Mutational analysis of a minibinder against a Flavobacteriaceae CheY-like domain

The target was the CheY chemotaxis protein, or a CheY-like receiver (REC) domain, from Flavobacteriaceae.

Target sequence: MTETTICIIDDDKIYQSLTKKMLLRFHENSNILQFMNGKEALEYFRSKIYQNEHLPRIVLLDINMPVMDGWEFLGKLEELETDFKSIKIHIVSSSIAIADMEKAKGNHNIASYITKPIRLDIIKNLFS

Starting binder sequence: MKKILPFDEEEQKALKRALKGSLKGGKISKRTKEIYEFLKDFSDSLSKELKELAEKFKKFIKKQ

Computed backbone of the complex, before any changes:
């Protein structure tokens, strides 16, 4: 099986570390790419799209981040490429606000809305 | 197959600081509770010290 890139976009250093370890426990050959805010992540995706290079297969995207939050990141990413059939974007957030959940439901590019903490069974089945 | 992925020194230090801070302050932040719930899935991978700290935190939560 070729390596798969999983991208974690979250400003919480502890959550970044925990999520990476959980991912590697079940997907040990995956390439884990990590960004502490939406702007750094967007610059990476913009470069890959411009160069017509492979994008991460899975994105775990936090909403509440400094510099560029998760909704702003997603909106700008969609401006670069409106059809992300090869990318599964999962919102992973502490927010239980109905507005955030409804916004995710209305977006065809969002595979799911996951309330923190992300559970082991979700991590295990990310590629299902 | 499950593999044991040990936490490095920096990770252990950060985790201990987060859990100890809540125990000393007597208040549990949403973030700290999320971290604790996350750690429950790593119970076999935790150092003895982290396991003991997580158990203290578990008892503290039950008293709240």

All structures and effects on binding were computed, not measured.

Step 1. The starting binder, the first template, was mutated from L to I at position 5 and E to D at position 34. L5 had grazed target K21, while E34 had hydrogen-bonded to target S94 and rested against K116 and P117. Predicted affinity was essentially unchanged, and the template was kept. I5 reached target K21, L24 and R25, perhaps offsetting the shorter D34, which retained only P117.

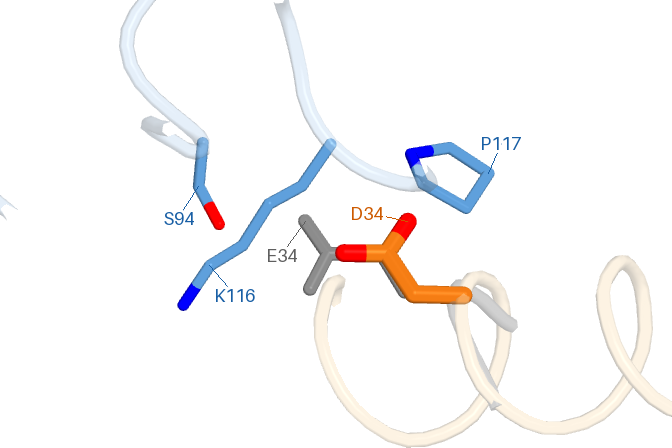
E to D at position 34 near target S94, K116 and P117, with the old side chain gray, the new one orange and target residues blue. Only one of the repeated predictions is pictured each time, with dashes for its possible hydrogen bonds; the text follows the consensus of the predictions, so the two can differ.

Step 2. The mutations were E to R at position 34, F to N at 38 and F to Y at 42. E34 had bonded to target S94, F38 had covered target Y15, L18, T19, M22, P117 and I118, and F42 had met L18, K21 and M22. Predicted affinity decreased sharply. No reliable complex was modelled, though polar asparagine plausibly suited the hydrophobic patch poorly.

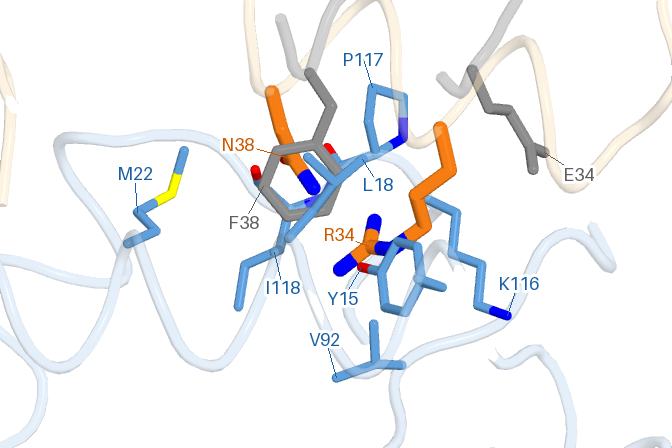
F to N at 38 and E to R at 34, overlaid on the template's pose, near target Y15, L18, M22 and K116.

Step 3. L to E at position 5 and P to K at 6 altered loop residues that had, respectively, brushed target K21 and bonded to it through the backbone. Predicted affinity held roughly steady, and neither was retained. E5 lay against K21 and K6 preserved the bond, which needs no particular side chain.

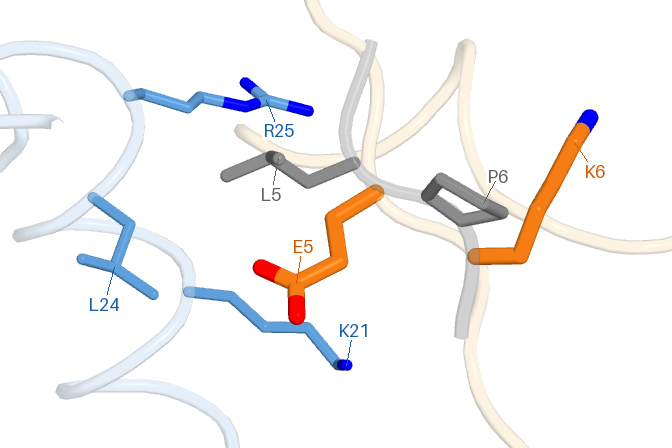
L to E at 5 and P to K at 6 near target K21, L24 and R25.

Step 4. E to R at position 34 was paired with F to L at 38, replacing the partner of target S94 and the ring on the hydrophobic patch. Predicted affinity decreased, and the binding mode was uncertain. Arginine may have been repelled by target K116, or leucine may have fitted poorly.

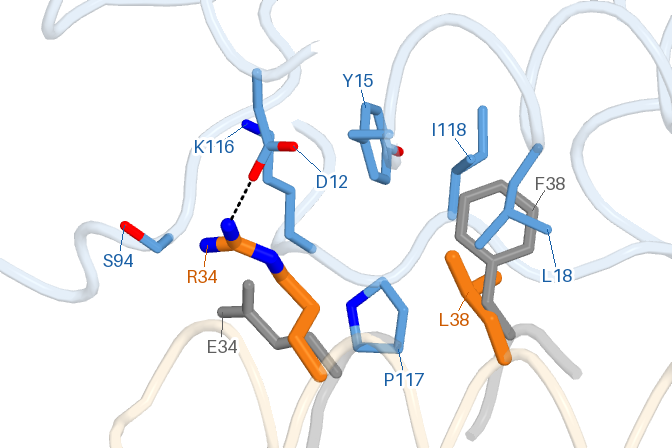
F to L at 38 and E to R at 34 near target Y15, L18, S94 and K116.

Step 5. R to I at position 31 and I to V at 35 replaced a salt-bridge partner of target D12 and a residue resting on target I14. A decrease in predicted affinity followed. The variant could not be placed with confidence, but isoleucine cannot pair with aspartate, which may have contributed.

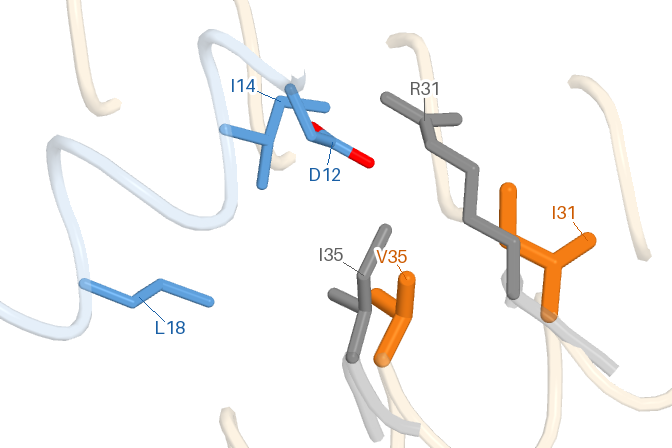
R to I at 31 and I to V at 35, overlaid on the template's pose, near target D12, I14 and L18.

Step 6. The mutations were L to W at position 5, which had skimmed target K21, and F to W at 38, over the hydrophobic patch. Predicted affinity decreased, with no dependable binding geometry. Either tryptophan may have been too bulky.

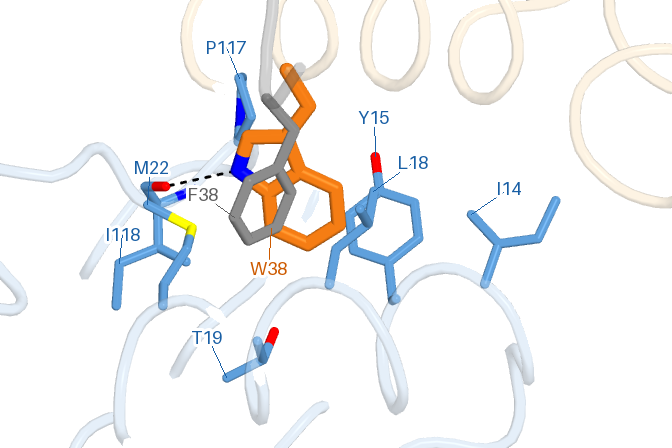
F to W at 38 near target Y15, L18, M22 and P117.

Step 7. F to V at position 7 and F to N at 38 replaced rings that had both touched target L18, with F7 also meeting K21. The decrease in predicted affinity was large. The complex was not convincingly modelled, and lost hydrophobic surface was a likely cause.

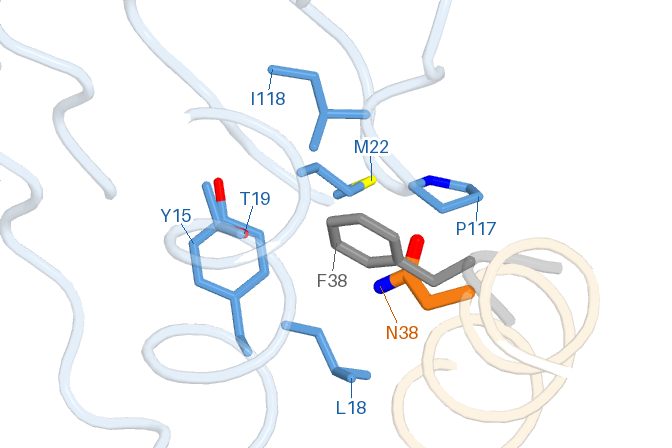
F to N at 38 near target Y15, L18, M22 and P117.

Step 8. A to L at position 18 was combined with F to M at 38. A18 had only grazed target I14, whereas F38 had spanned the hydrophobic patch. Predicted affinity increased greatly, and this variant became the template. Binder L18 settled against target I14, M38 covered target Y15, L18, M22 and P117, and binder I35 gained target Y15 and L18. Flexible methionine may have let the helix seat better, although the mutations were not tested separately.

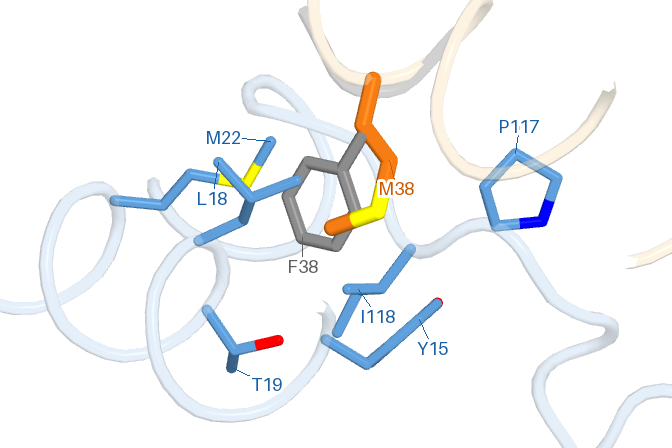
F to M at 38 near target Y15, L18, M22 and P117.

Step 9. The mutations were L to E at position 5, previously in light contact with target K21 and L24, and L to V at 39, previously against target L18. Predicted affinity decreased, so the step 8 template remained. The E5 backbone bonded to target K21, but V39 scarcely reached target L18, and binder L18 and I35 lost contact with target I14 and L18, respectively. Packing seemed to loosen in this background.

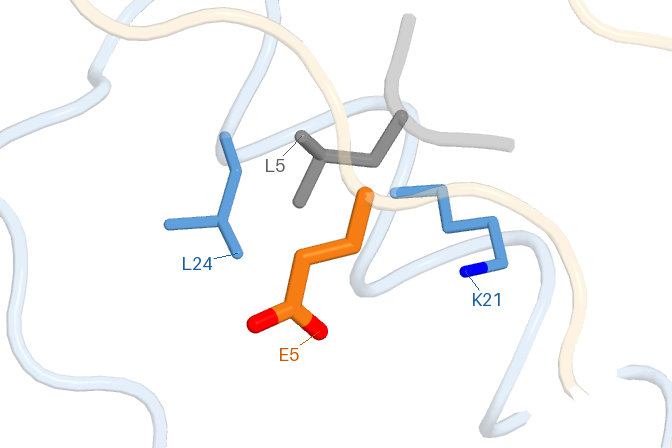
L to E at 5 near target K21 and L24.

Step 10. The loop received I to H at position 4, L to E at 5 and P to K at 6. I4 had lain against target K21 and R25, L5 had brushed K21 and L24, and the P6 backbone had bonded to K21. Predicted affinity increased, giving a new template. H4 rested on target L24, K6 kept the backbone bond, and E5 formed a salt bridge with target R25. Since E5 had brought no gain in steps 3 or 9, H4 may have helped position it.

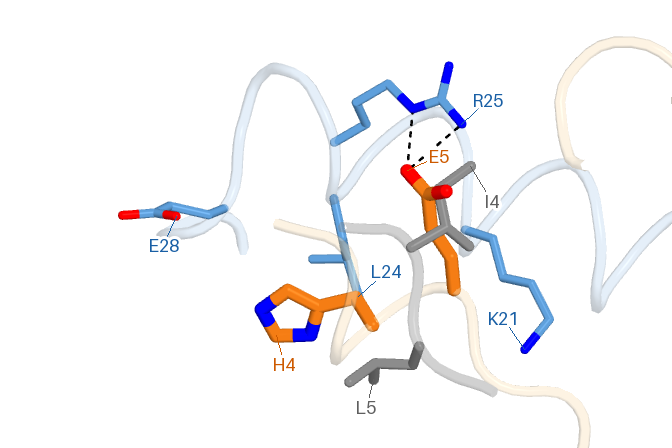
I to H at 4 and L to E at 5, with the old binder overlaid on the new pose, near target K21, L24, R25 and E28.

Step 11. L to V at position 39, which had touched target L18, accompanied S to Y at 43, which had made no persistent target contact. There was an increase in predicted affinity, and both were carried into the template. V39 still met target L18, Y43 engaged nothing consistently, and neighboring residues lost some packing, so the contacts did not explain the gain.

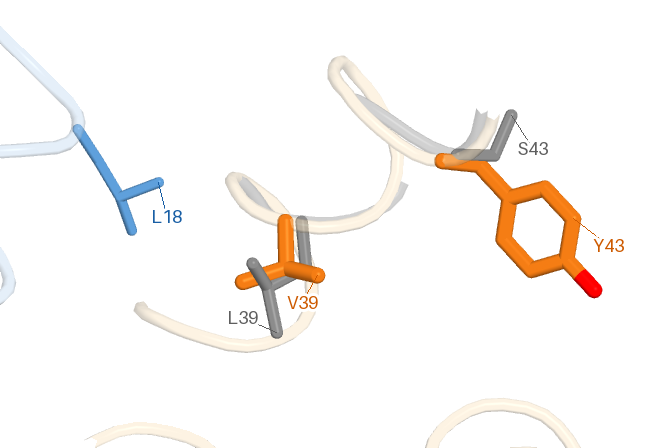
L to V at 39 and S to Y at 43, shown with target L18.

Step 12. The mutations were E to Q at position 11, L to M at 18 and F to D at 42. E11 had bonded to target S17 and paired with K21, binder L18 had grazed target I14, and F42 had covered target K21, M22 and R25. Predicted affinity decreased steeply. M18 met I14 and Q11 kept S17, but D42 made only glancing contact, and the salt bridges to K21 and R25 disappeared. Lost charge pairing and packing probably both mattered.

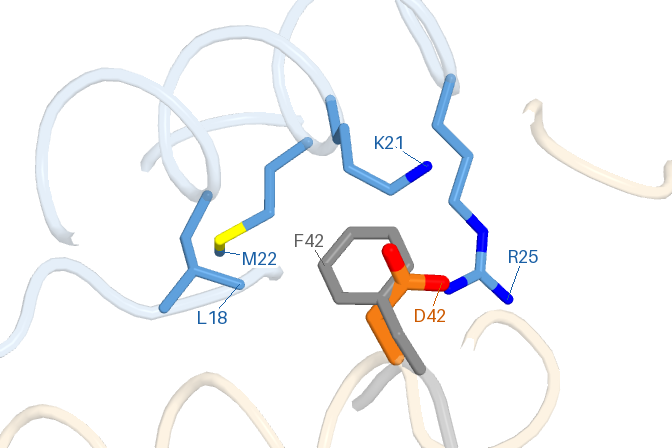
F to D at 42 near target L18, K21, M22 and R25.

Step 13. A to S at position 14 and L to F at 19 changed one residue touching target I14 and another without steady target contact. Predicted affinity stayed about level, and the template stood. S14, similarly small, still met I14, and F19 remained off the interface.

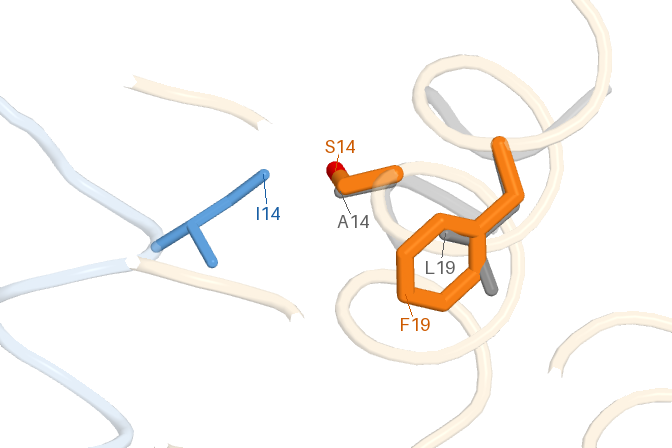
A to S at 14 and L to F at 19, shown with target I14.

Step 14. The mutations were K to Y at position 6, K to I at 30 and F to Q at 42. K6 had bonded through its backbone to target K21, K30 to the backbone of target S94, and F42 had covered K21, M22 and R25. Predicted affinity showed a large decrease. Y6 kept its bond, but I30 lost S94, and the binder loop released target L24 and R25. Q42 touched target M22 and bonded to the L18 backbone, apparently too little compensation.

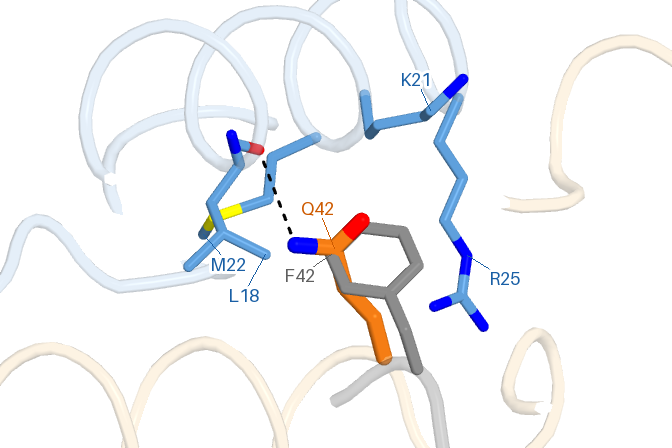
F to Q at 42 near target L18, K21, M22 and R25.

Step 15. The mutations were D to N at position 41, D to E at 44 and L to I at 53. Only D41 had steadily engaged the target, at R25, L120 and, by a salt bridge, R119. Predicted affinity decreased markedly, leaving no trustworthy model of the complex. Removing the charge facing R119 was a plausible cause.

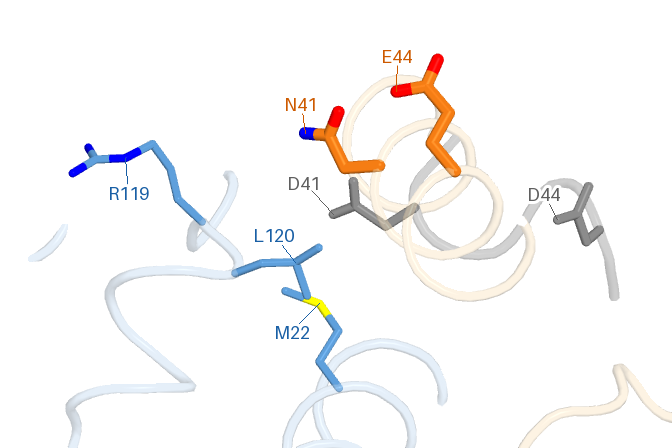
D to N at 41 and D to E at 44 near target M22, R119 and L120.

Step 16. E to K at position 37, which had lightly touched target P117 and R119, came with K to A at 56, away from the interface. A large decrease in predicted affinity resulted. K37 lay against P117, and binder D41 lost its bond to target R25. A positive charge near R119 may have been unfavorable.

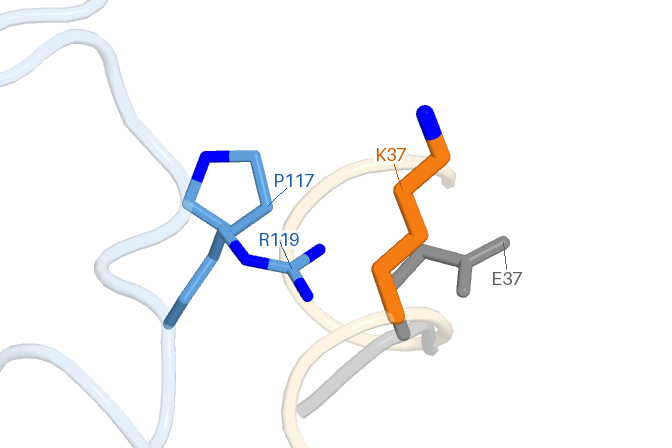
E to K at 37 near target P117 and R119.

Step 17. H to Y at position 4 was paired with E to G at 5. H4 had hydrogen-bonded to target K21 and L24, and E5 had paired with target R25. Predicted affinity decreased substantially. Y4 leaned on L24 and R25 without those bonds, and G5 made no lasting contact, suggesting that the loop had relied on polar anchoring.

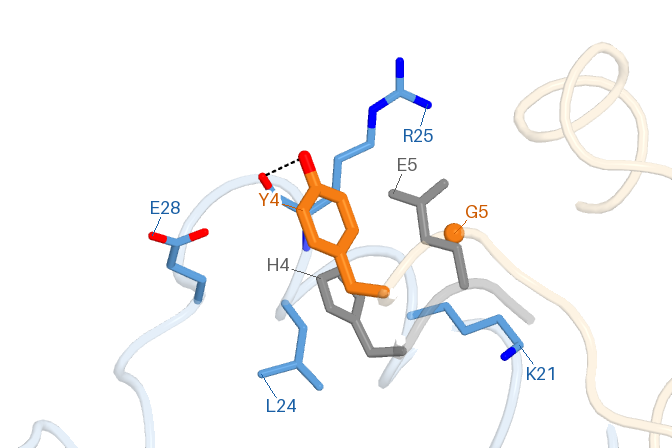
H to Y at 4 and E to G at 5 near target K21, L24, R25 and E28.

Step 18. The mutations were E to Y at position 5, K to M at 6 and M to W at 38. The old residues had engaged, respectively, target R25, target K21, and target Y15, L18 and P117. Predicted affinity again decreased sharply. No credible complex emerged, possibly owing to the lost charge at 5 or crowding at 38.

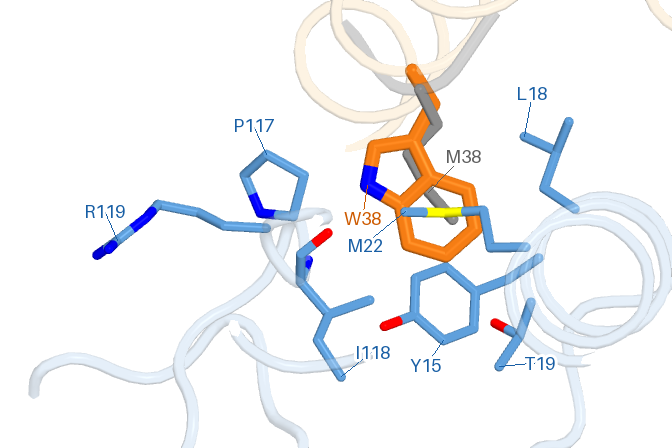
M to W at 38 near target Y15, L18, M22 and P117.

The best design was the step 11 template, which combined the mutations of steps 8, 10 and 11. Its interface was confidently modelled, and its predicted affinity far exceeded that of the starting binder.

Final binder sequence: MKKHEKFDEEEQKALKRLLKGSLKGGKISKRTKEIYEMVKDFYDSLSKELKELAEKFKKFIKKQ

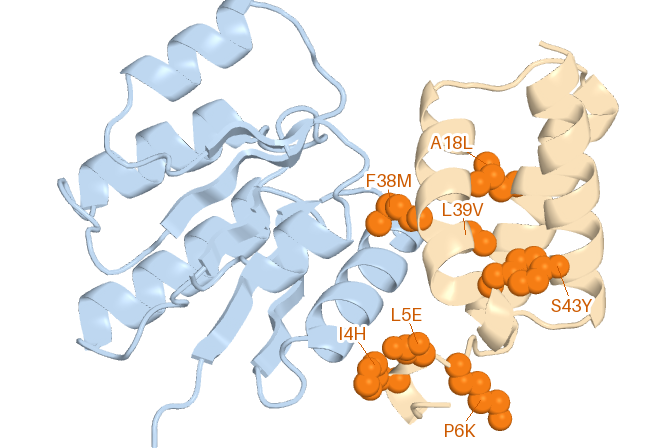
The final complex, with the target pale blue, the binder pale orange and side chains that differ from the start as orange spheres.

The predictions favored a hydrophobic center on the binder: methionine at 38 against target Y15, L18 and P117, phenylalanine at 7 and 42 over the L18, K21 and M22 region, and aliphatic residues at 18, 35 and 39 near target I14 and L18. Around it they favored complementary charges, with binder E5, E11, D41 and R31 facing target R25, K21, R119 and D12, respectively. Binder H4 hydrogen-bonded at target K21 and L24, and K30 and E34 at target S94. Although mutations were always tested in groups, the predictions argued against asparagine or tryptophan at 38, polar replacements at 42, positive charge at 34 or 37, and removal of those salt bridges.